Client: My target is a Clostridia protein with an alkylhydroperoxidase AhpD family core domain. The site is almost entirely helical, and my binder is a nanobody.

Target: MNKGETLLNQLAEGKVLLQKELPEAMTKFQELHDTILKDGKLSVRQKRLIGLGMALVLKCDYCIAIHLKAIKDMGIGFDEVLEVCSMAMLMHGGPGFAYSTLVARLWNEI

Starting nanobody: EVQLVESGGGLVQPGGSLTLSCAASGFTFSDYAMAWYRQAPGKKRELVAFINTGGSTIYMDSVKGRFTISRDNAKNSVYLQMNSLRAEDTAVYYCAAIPADPPSPSWGQGTLVTVSS

Predicted complex (target, then binder):
């Protein structure tokens, strides 16, 4: 299993386990997610690209994988993803570069 | 849109067997972890079995060794083989597609399994 598949599988498995042990907190978090990730003045498309940029700066491999999967499933192209990466490089420097290489790897794996 | 259609439920005697099936459509099936949940009257819906995209599985303790989850990515289907059924297995069984991110699972309509003499 490649890294992209591993990250997504670990998230799905861990989410199921957390739901069992922390059902109320997980339900509230899911409700928050659903409230925010719908079309408003910014579309879901735009929100997912913003989320990817935040994930890069936060250095969260799991968050990068989640946002890339949603972006890919929406039919958003790699060229737009690379523009998000360029913003992370501008704002965060070396770590922005390093986590952009992870994005490039995961794009072909997810 | 995401559709999950369960089938195979019914009335069965203790010690008997059933195979539940779930046909999936409206999403890329091979990209999703899948699970079976069940809900008995007056109880919370609980995980029965989970299978990830690579075939790794998790079972609740009370069904381990008796139930087997499997998937067929070519048929967009997930199955639950239930052997050595007991009265406490009586419940509505739900197929679920489990996304990696926080949103709630997508659920099917459920199929009733009744285990009684």
């Amino acid at each position: 299993m490649n890294k992209g598949e591993t990250l997504l599988n670990q998230l799905a498995e861990g989410k199921v386990l957390l739901q069992k042990e922390l059902p109320e907190a997980m339900t509230k978090f899911q409700e928050l997610h659903d409230t925010i990730l719908k079309d408003g003045k910014l579309s879901v498309r735009q929100k997912r690209l913003i989320g990817l940029g935040m994930a890069l700066v936060l250095k969260c491999d799991y968050c990068i994988a989640i946002h890339l999967k949603a972006i890919k499933d929406m039919g958003i192209g790699f060229d737009e993803v690379l523009e998000v990466c360029s913003m992370a490089m501008l704002m965060h420097g070396g770590p922005g570069f390093a986590y952009s290489t992870l994005v490039a790897r995961l794009w072909n794996e997810i | 849109e995401v559709q999950l259609v369960e089938s195979g439920g019914g009335l069965v005697q203790p010690g008997g067997s059933l195979t539940l099936s779930c046909a999936a459509s409206g999403f890329t099936f091979s990209d999703y972890a899948m699970a079976w949940y069940r809900q008995a009257p007056g109880k919370k819906r609980e995980l029965v079995a989970f299978i990830n995209t690579g075939g790794s599985t998790i079972y609740m303790d009370s069904v381990k060794g008796r139930f087997t989850i499997s998937r067929d990515n070519a048929k967009n289907s997930v199955y639950l083989q239930m052997n050595s059924l007991r009265a406490e297995d009586t419940a509505v069984y739900y197929c679920a597609a489990i996304p990696a991110d926080p949103p709630s699972p997508s659920w099917g309509q459920g199929t009733l399994v009744t285990v009684s003499s």

Consultant: Every structure and change in binding here is predicted, not measured. Numbering runs sequentially along each chain, without an antibody scheme. Each step is compared with the reference, the best design so far.

Client: Can I order F50H with I58F without worrying about losing binding?

Consultant: No, predicted binding drops sharply. In CDR2, F50 lies against target A12, E13 and V16, and I58 against target E13 and L17. The variant has no reliable placement, so neither swap can be singled out.

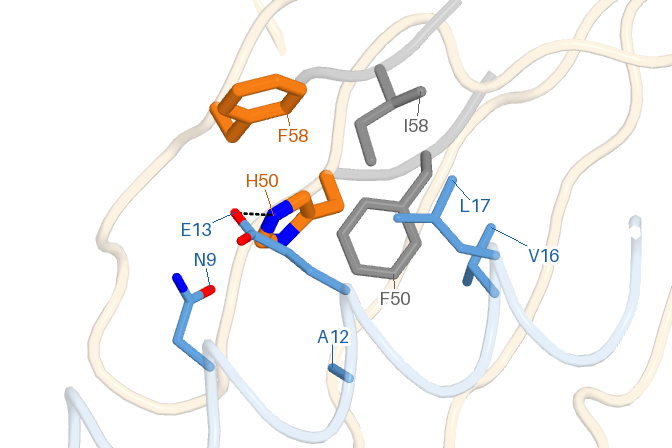
F50H and I58F by target A12, E13, V16 and L17, with old side chains gray, new ones orange and target residues blue. Throughout, dashed lines are the polar contacts of just the one model drawn; a bond that most other predictions lack is treated as absent in the text.

Client: Is N52S worth synthesizing for tighter binding?

Consultant: No, it is predicted to bind worse. N52 in CDR2 rests against target N9, which serine only grazes, probably because it is shorter.

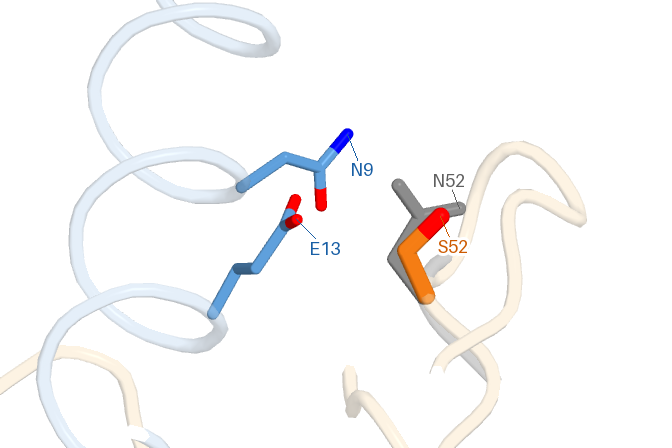
N52S with target N9 and E13.

Client: Would D101G with P102Q hurt the binder's grip?

Consultant: Yes, badly, by prediction. In CDR3, D101 forms a salt bridge with target R48, and P102 sits against target F29 and H33. The variant cannot be placed confidently. Losing both a charge and a rigid ring may unsettle the loop.

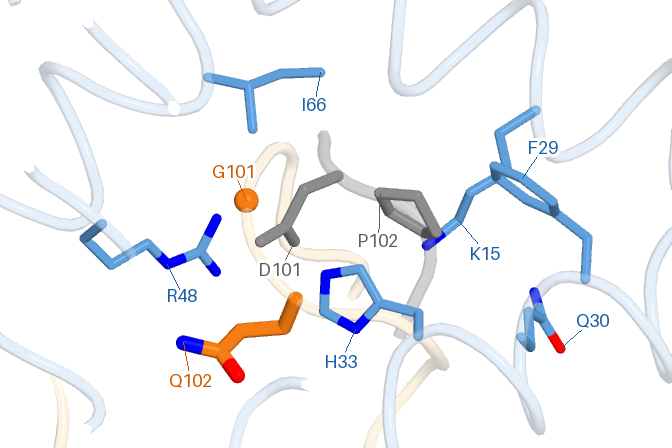
D101G and P102Q laid onto the earlier pose, with target F29, H33 and R48.

Client: Should I expect A100M to boost binding?

Consultant: No, expect a steep decline. A100 in CDR3 tucks against target L8 and L11, and methionine yields no dependable pose. It is hydrophobic like those leucines, so the likely problem is space.

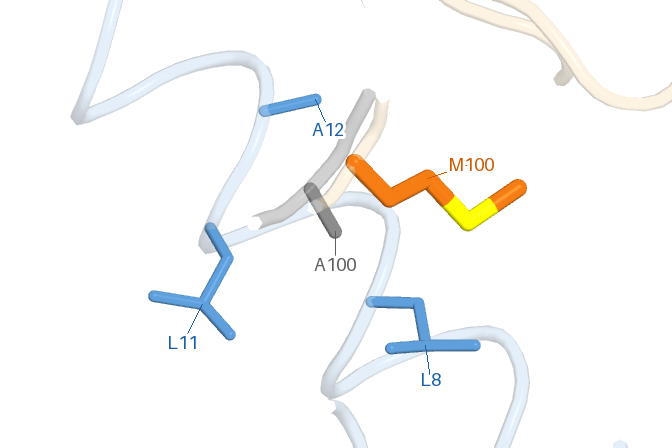
A100M with target L8, L11 and A12.

Client: What's the effect of I98D with D101Q?

Consultant: Negative, and strongly so in the prediction. I98 in CDR3 touches target A12 and V16, an unpromising place for a charge, while glutamine lacks the charge D101 offers target R48. Either could matter, but the variant's placement is uncertain.

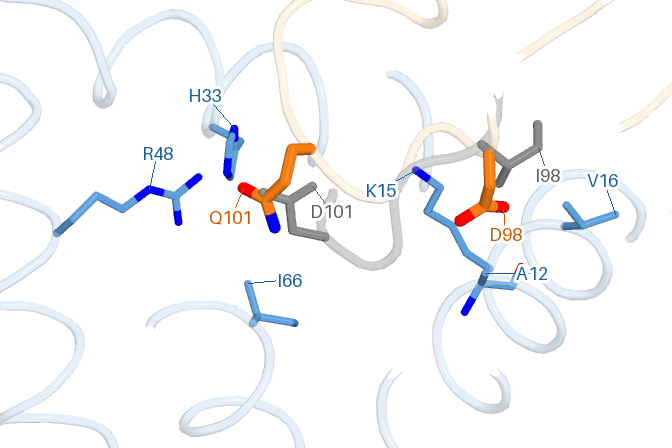
I98D and D101Q laid onto the earlier pose, with target A12, V16 and R48.

Client: Can I order D101E with P103S without risking binding?

Consultant: Yes, predicted binding improves, and this becomes the reference. E101 keeps the contacts with target K15, R48 and I66, and adds packing and a hydrogen bond with target H33, plausibly through its longer reach. S103 keeps the backbone bond to target K15 but gives up proline's contact with that histidine. Binder P102 also loses its backbone bond to target Q30. The gain belongs to the pair of swaps.

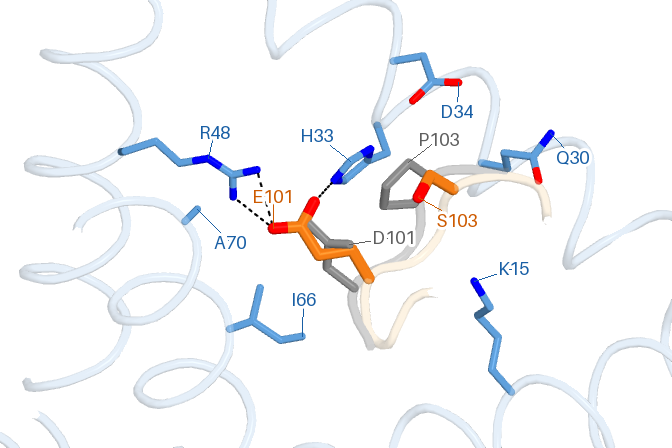
D101E and P103S with target K15, H33, R48 and I66.

Client: Is E101Y worth making for tighter binding?

Consultant: No, computed binding is weaker. Tyrosine retains the contacts with target K15 and I66, but loses target H33 and the salt bridge to target R48. That suggests the charge matters.

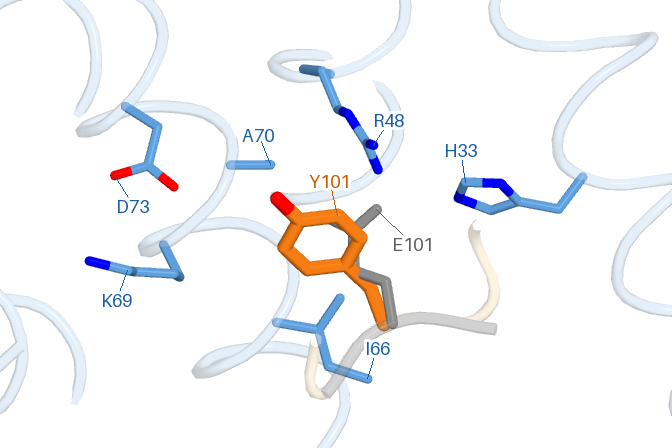
E101Y with target H33, R48 and I66.

Client: Would I58H with P99E loosen the grip?

Consultant: Yes, the modelled grip weakens. I58 touches target E13 in this reference, whereas histidine touches target L17. In CDR3, E99 keeps proline's backbone hydrogen bond to target K15. Shifted packing or a looser loop might be responsible.

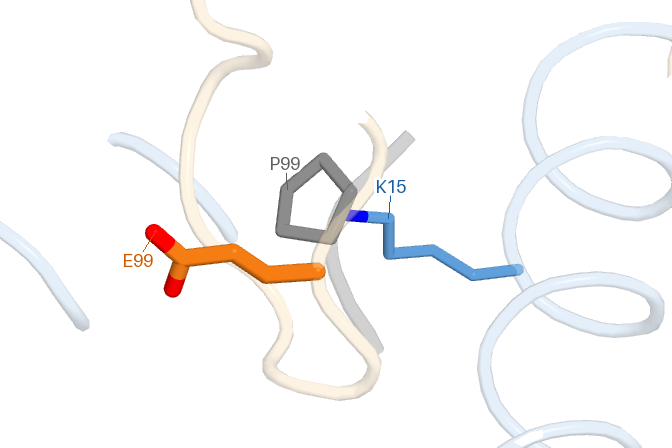
P99E with target K15.

Client: Should I expect a boost from F50R with G54K?

Consultant: No, expect a large decline. No convincing pose emerges. Arginine puts a charge where F50 covers target A12 and V16, and lysine adds another in CDR2, where G54 skims target M1 and N9. Losing the hydrophobic cover is one plausible cause.

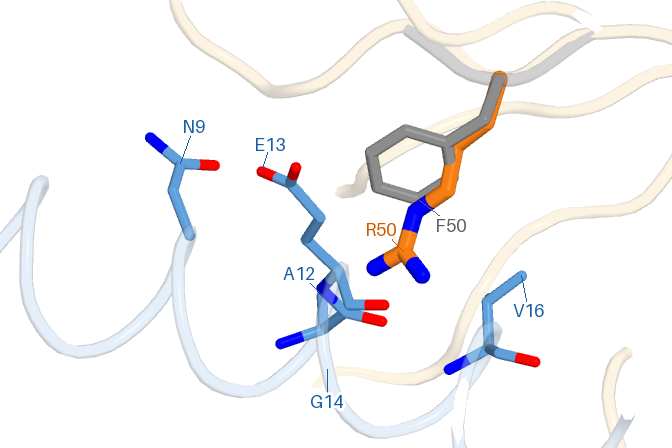
F50R laid onto the earlier pose, with target A12, E13 and V16.

Client: What do F50Y and T53S do to binding?

Consultant: Negative, as predicted. Y50 gains a hydrogen bond to the backbone of target E13 but loses contact with target A12. S53 preserves both of threonine's hydrogen bonds to target N9. I suspect the altered ring packing, though the swaps aren't separated.

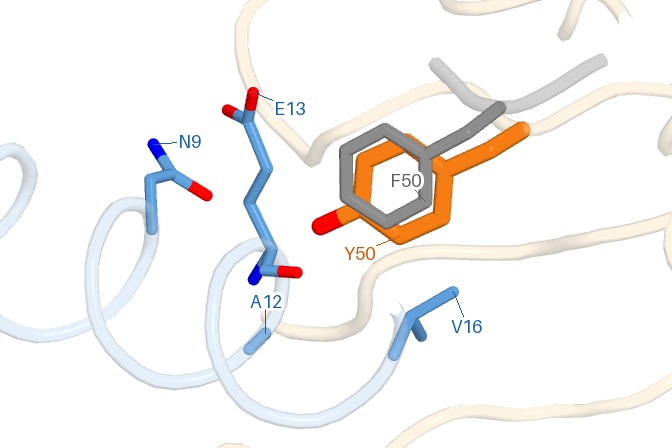
F50Y with target A12, E13 and V16.

Client: Can I safely order F50H with P102Q?

Consultant: No, binding is expected to fall a long way. The variant's position is unresolved. Both swaps bring more polar groups to packing surfaces, F50's on target A12 and V16 and P102's on target F29 and H33, which may explain it.

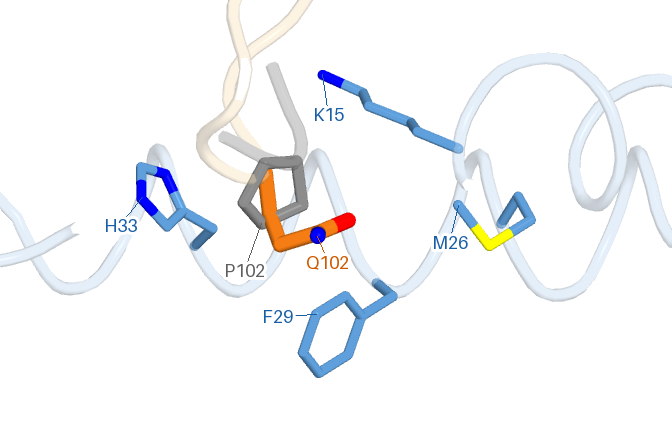
P102Q with target F29 and H33.

Client: Is P99R worth synthesizing for a tighter hold?

Consultant: Probably not; predicted binding is about the same, so the reference stays. Both residues bond to target K15 through the binder's backbone, which may be why this side chain can change.

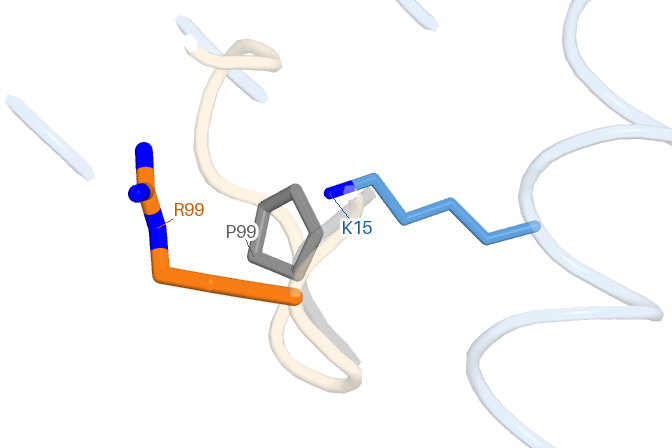
P99R with target K15.

Client: Would N52V hurt the grip?

Consultant: Yes, it is predicted to weaken it. Valine still meets target N9, but neighbouring binder T53 loses both hydrogen bonds to that residue. A branched, nonpolar side chain seems to disturb this polar patch.

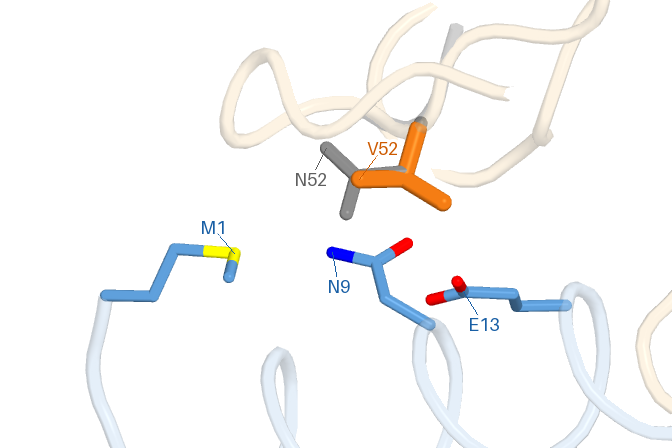
N52V with target M1, N9 and E13.

Client: Should I expect G54D to boost binding?

Consultant: Yes, a boost is predicted, and this becomes the reference. Aspartate settles against target M1, which glycine hardly reaches. Binder N52 gains two hydrogen bonds to target N9, and binder S104 a backbone bond to target D34. Meanwhile, binder D31 loses packing with target K69, and binder T53 its backbone bond to target N9. The benefit may come partly from this wider adjustment.

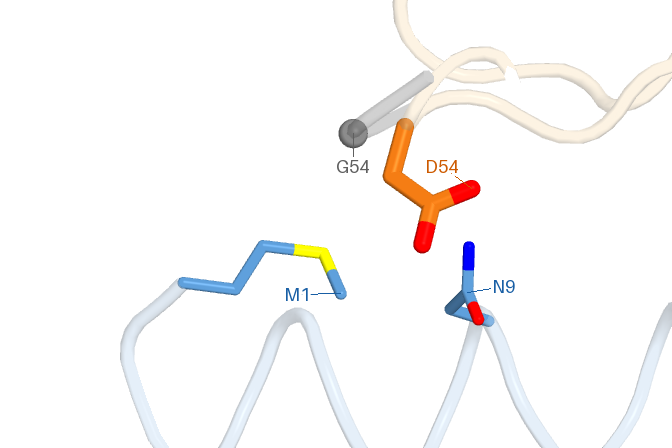
G54D with target M1 and N9.

Client: What's the effect of A100V with P102M?

Consultant: Negative, with a large computed loss. V100 still touches target L8, while M102 keeps target F29 and H33 and adds target K15 and M26. The contacts don't explain the drop; crowding or lost proline rigidity might.

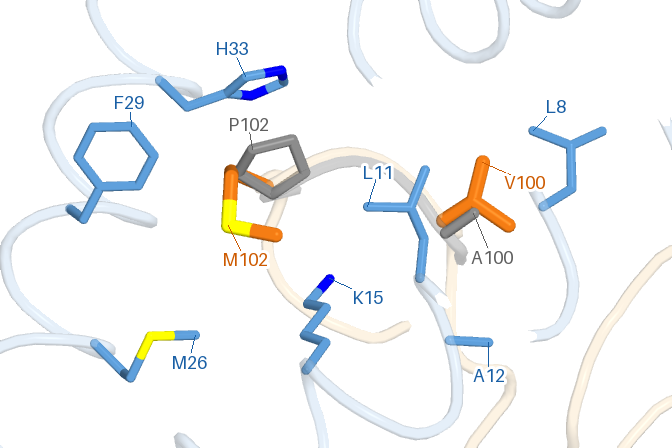
A100V and P102M with target L8, M26, F29 and H33.

Client: Can I order I58Y with P102L without losing binding?

Consultant: No, predicted binding drops. Y58 keeps isoleucine's contact with target L17 but loses target E13. L102 meets target F29 and H33 just as proline does, though it may hold the loop less firmly.

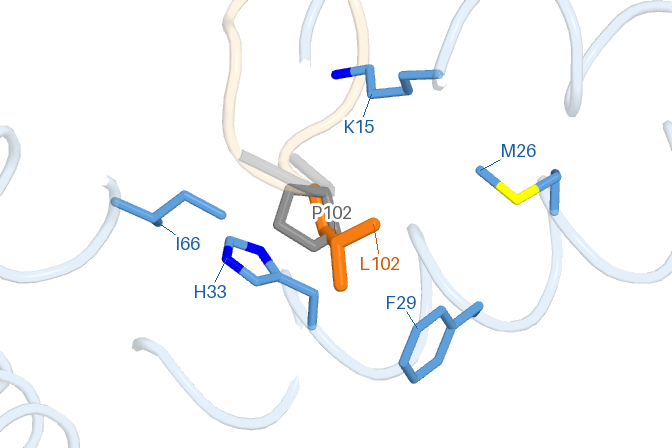
P102L with target F29 and H33.

Client: Is F50I with S56R worth synthesizing?

Consultant: No, modelled binding is far worse. In CDR2, R56 makes a salt bridge with target E13, which serine only brushes. But I50 keeps just target V16, losing target A12 and E13. The new bridge may not make up for the missing ring.

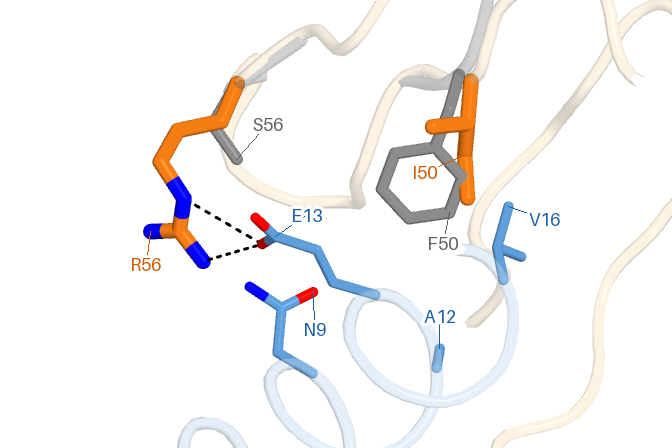
F50I and S56R with target A12, E13 and V16.

Client: Would E101Y hurt the grip now that the reference carries D54?

Consultant: Yes, predicted binding weakens here too. Tyrosine keeps target K15 and I66 and adds target A70, but loses target H33 and the bridge to target R48. Again, an acid appears to suit this spot better.

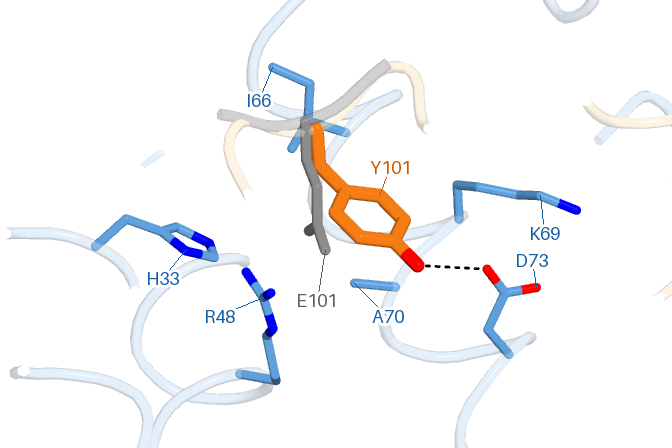
E101Y with target H33, R48, I66 and A70.

Client: Which design comes out best overall?

Consultant: The one carrying G54D, D101E and P103S. It is predicted to bind far better than the start, with moderate confidence in its modelled interface.

Final nanobody: EVQLVESGGGLVQPGGSLTLSCAASGFTFSDYAMAWYRQAPGKKRELVAFINTDGSTIYMDSVKGRFTISRDNAKNSVYLQMNSLRAEDTAVYYCAAIPAEPSSPSWGQGTLVTVSS

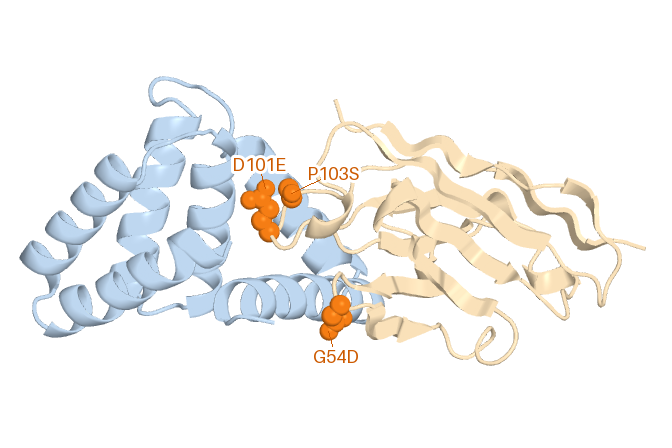
The final complex, with the target pale blue, the binder pale orange and side chains that differ from the start as orange spheres.

Client: So what does this target want from a binder?

Consultant: In CDR3, the predictions favor an acid at 101 facing target R48, best as glutamate together with serine at 103. They also favor a small alanine at 100 beside target L8, and proline at 102 against target F29 and H33. The binder's backbone at 99, 101 and 103 holds target K15, and position 99 tolerates arginine.

In CDR2, they favor phenylalanine at 50 across target A12, E13 and V16, and isoleucine at 58 by target E13 and L17. Asparagine at 52 and the hydroxyl at 53 supply hydrogen bonds to target N9, with aspartate at 54 beside target M1. The preferences at 50, 58 and 102 are less certain, since those positions change only in paired swaps.

The predictions argue against bulk at 100, losing the charge at 101, serine or valine at 52, and replacing the rings at 50 and 102, even when the variant gains new contacts.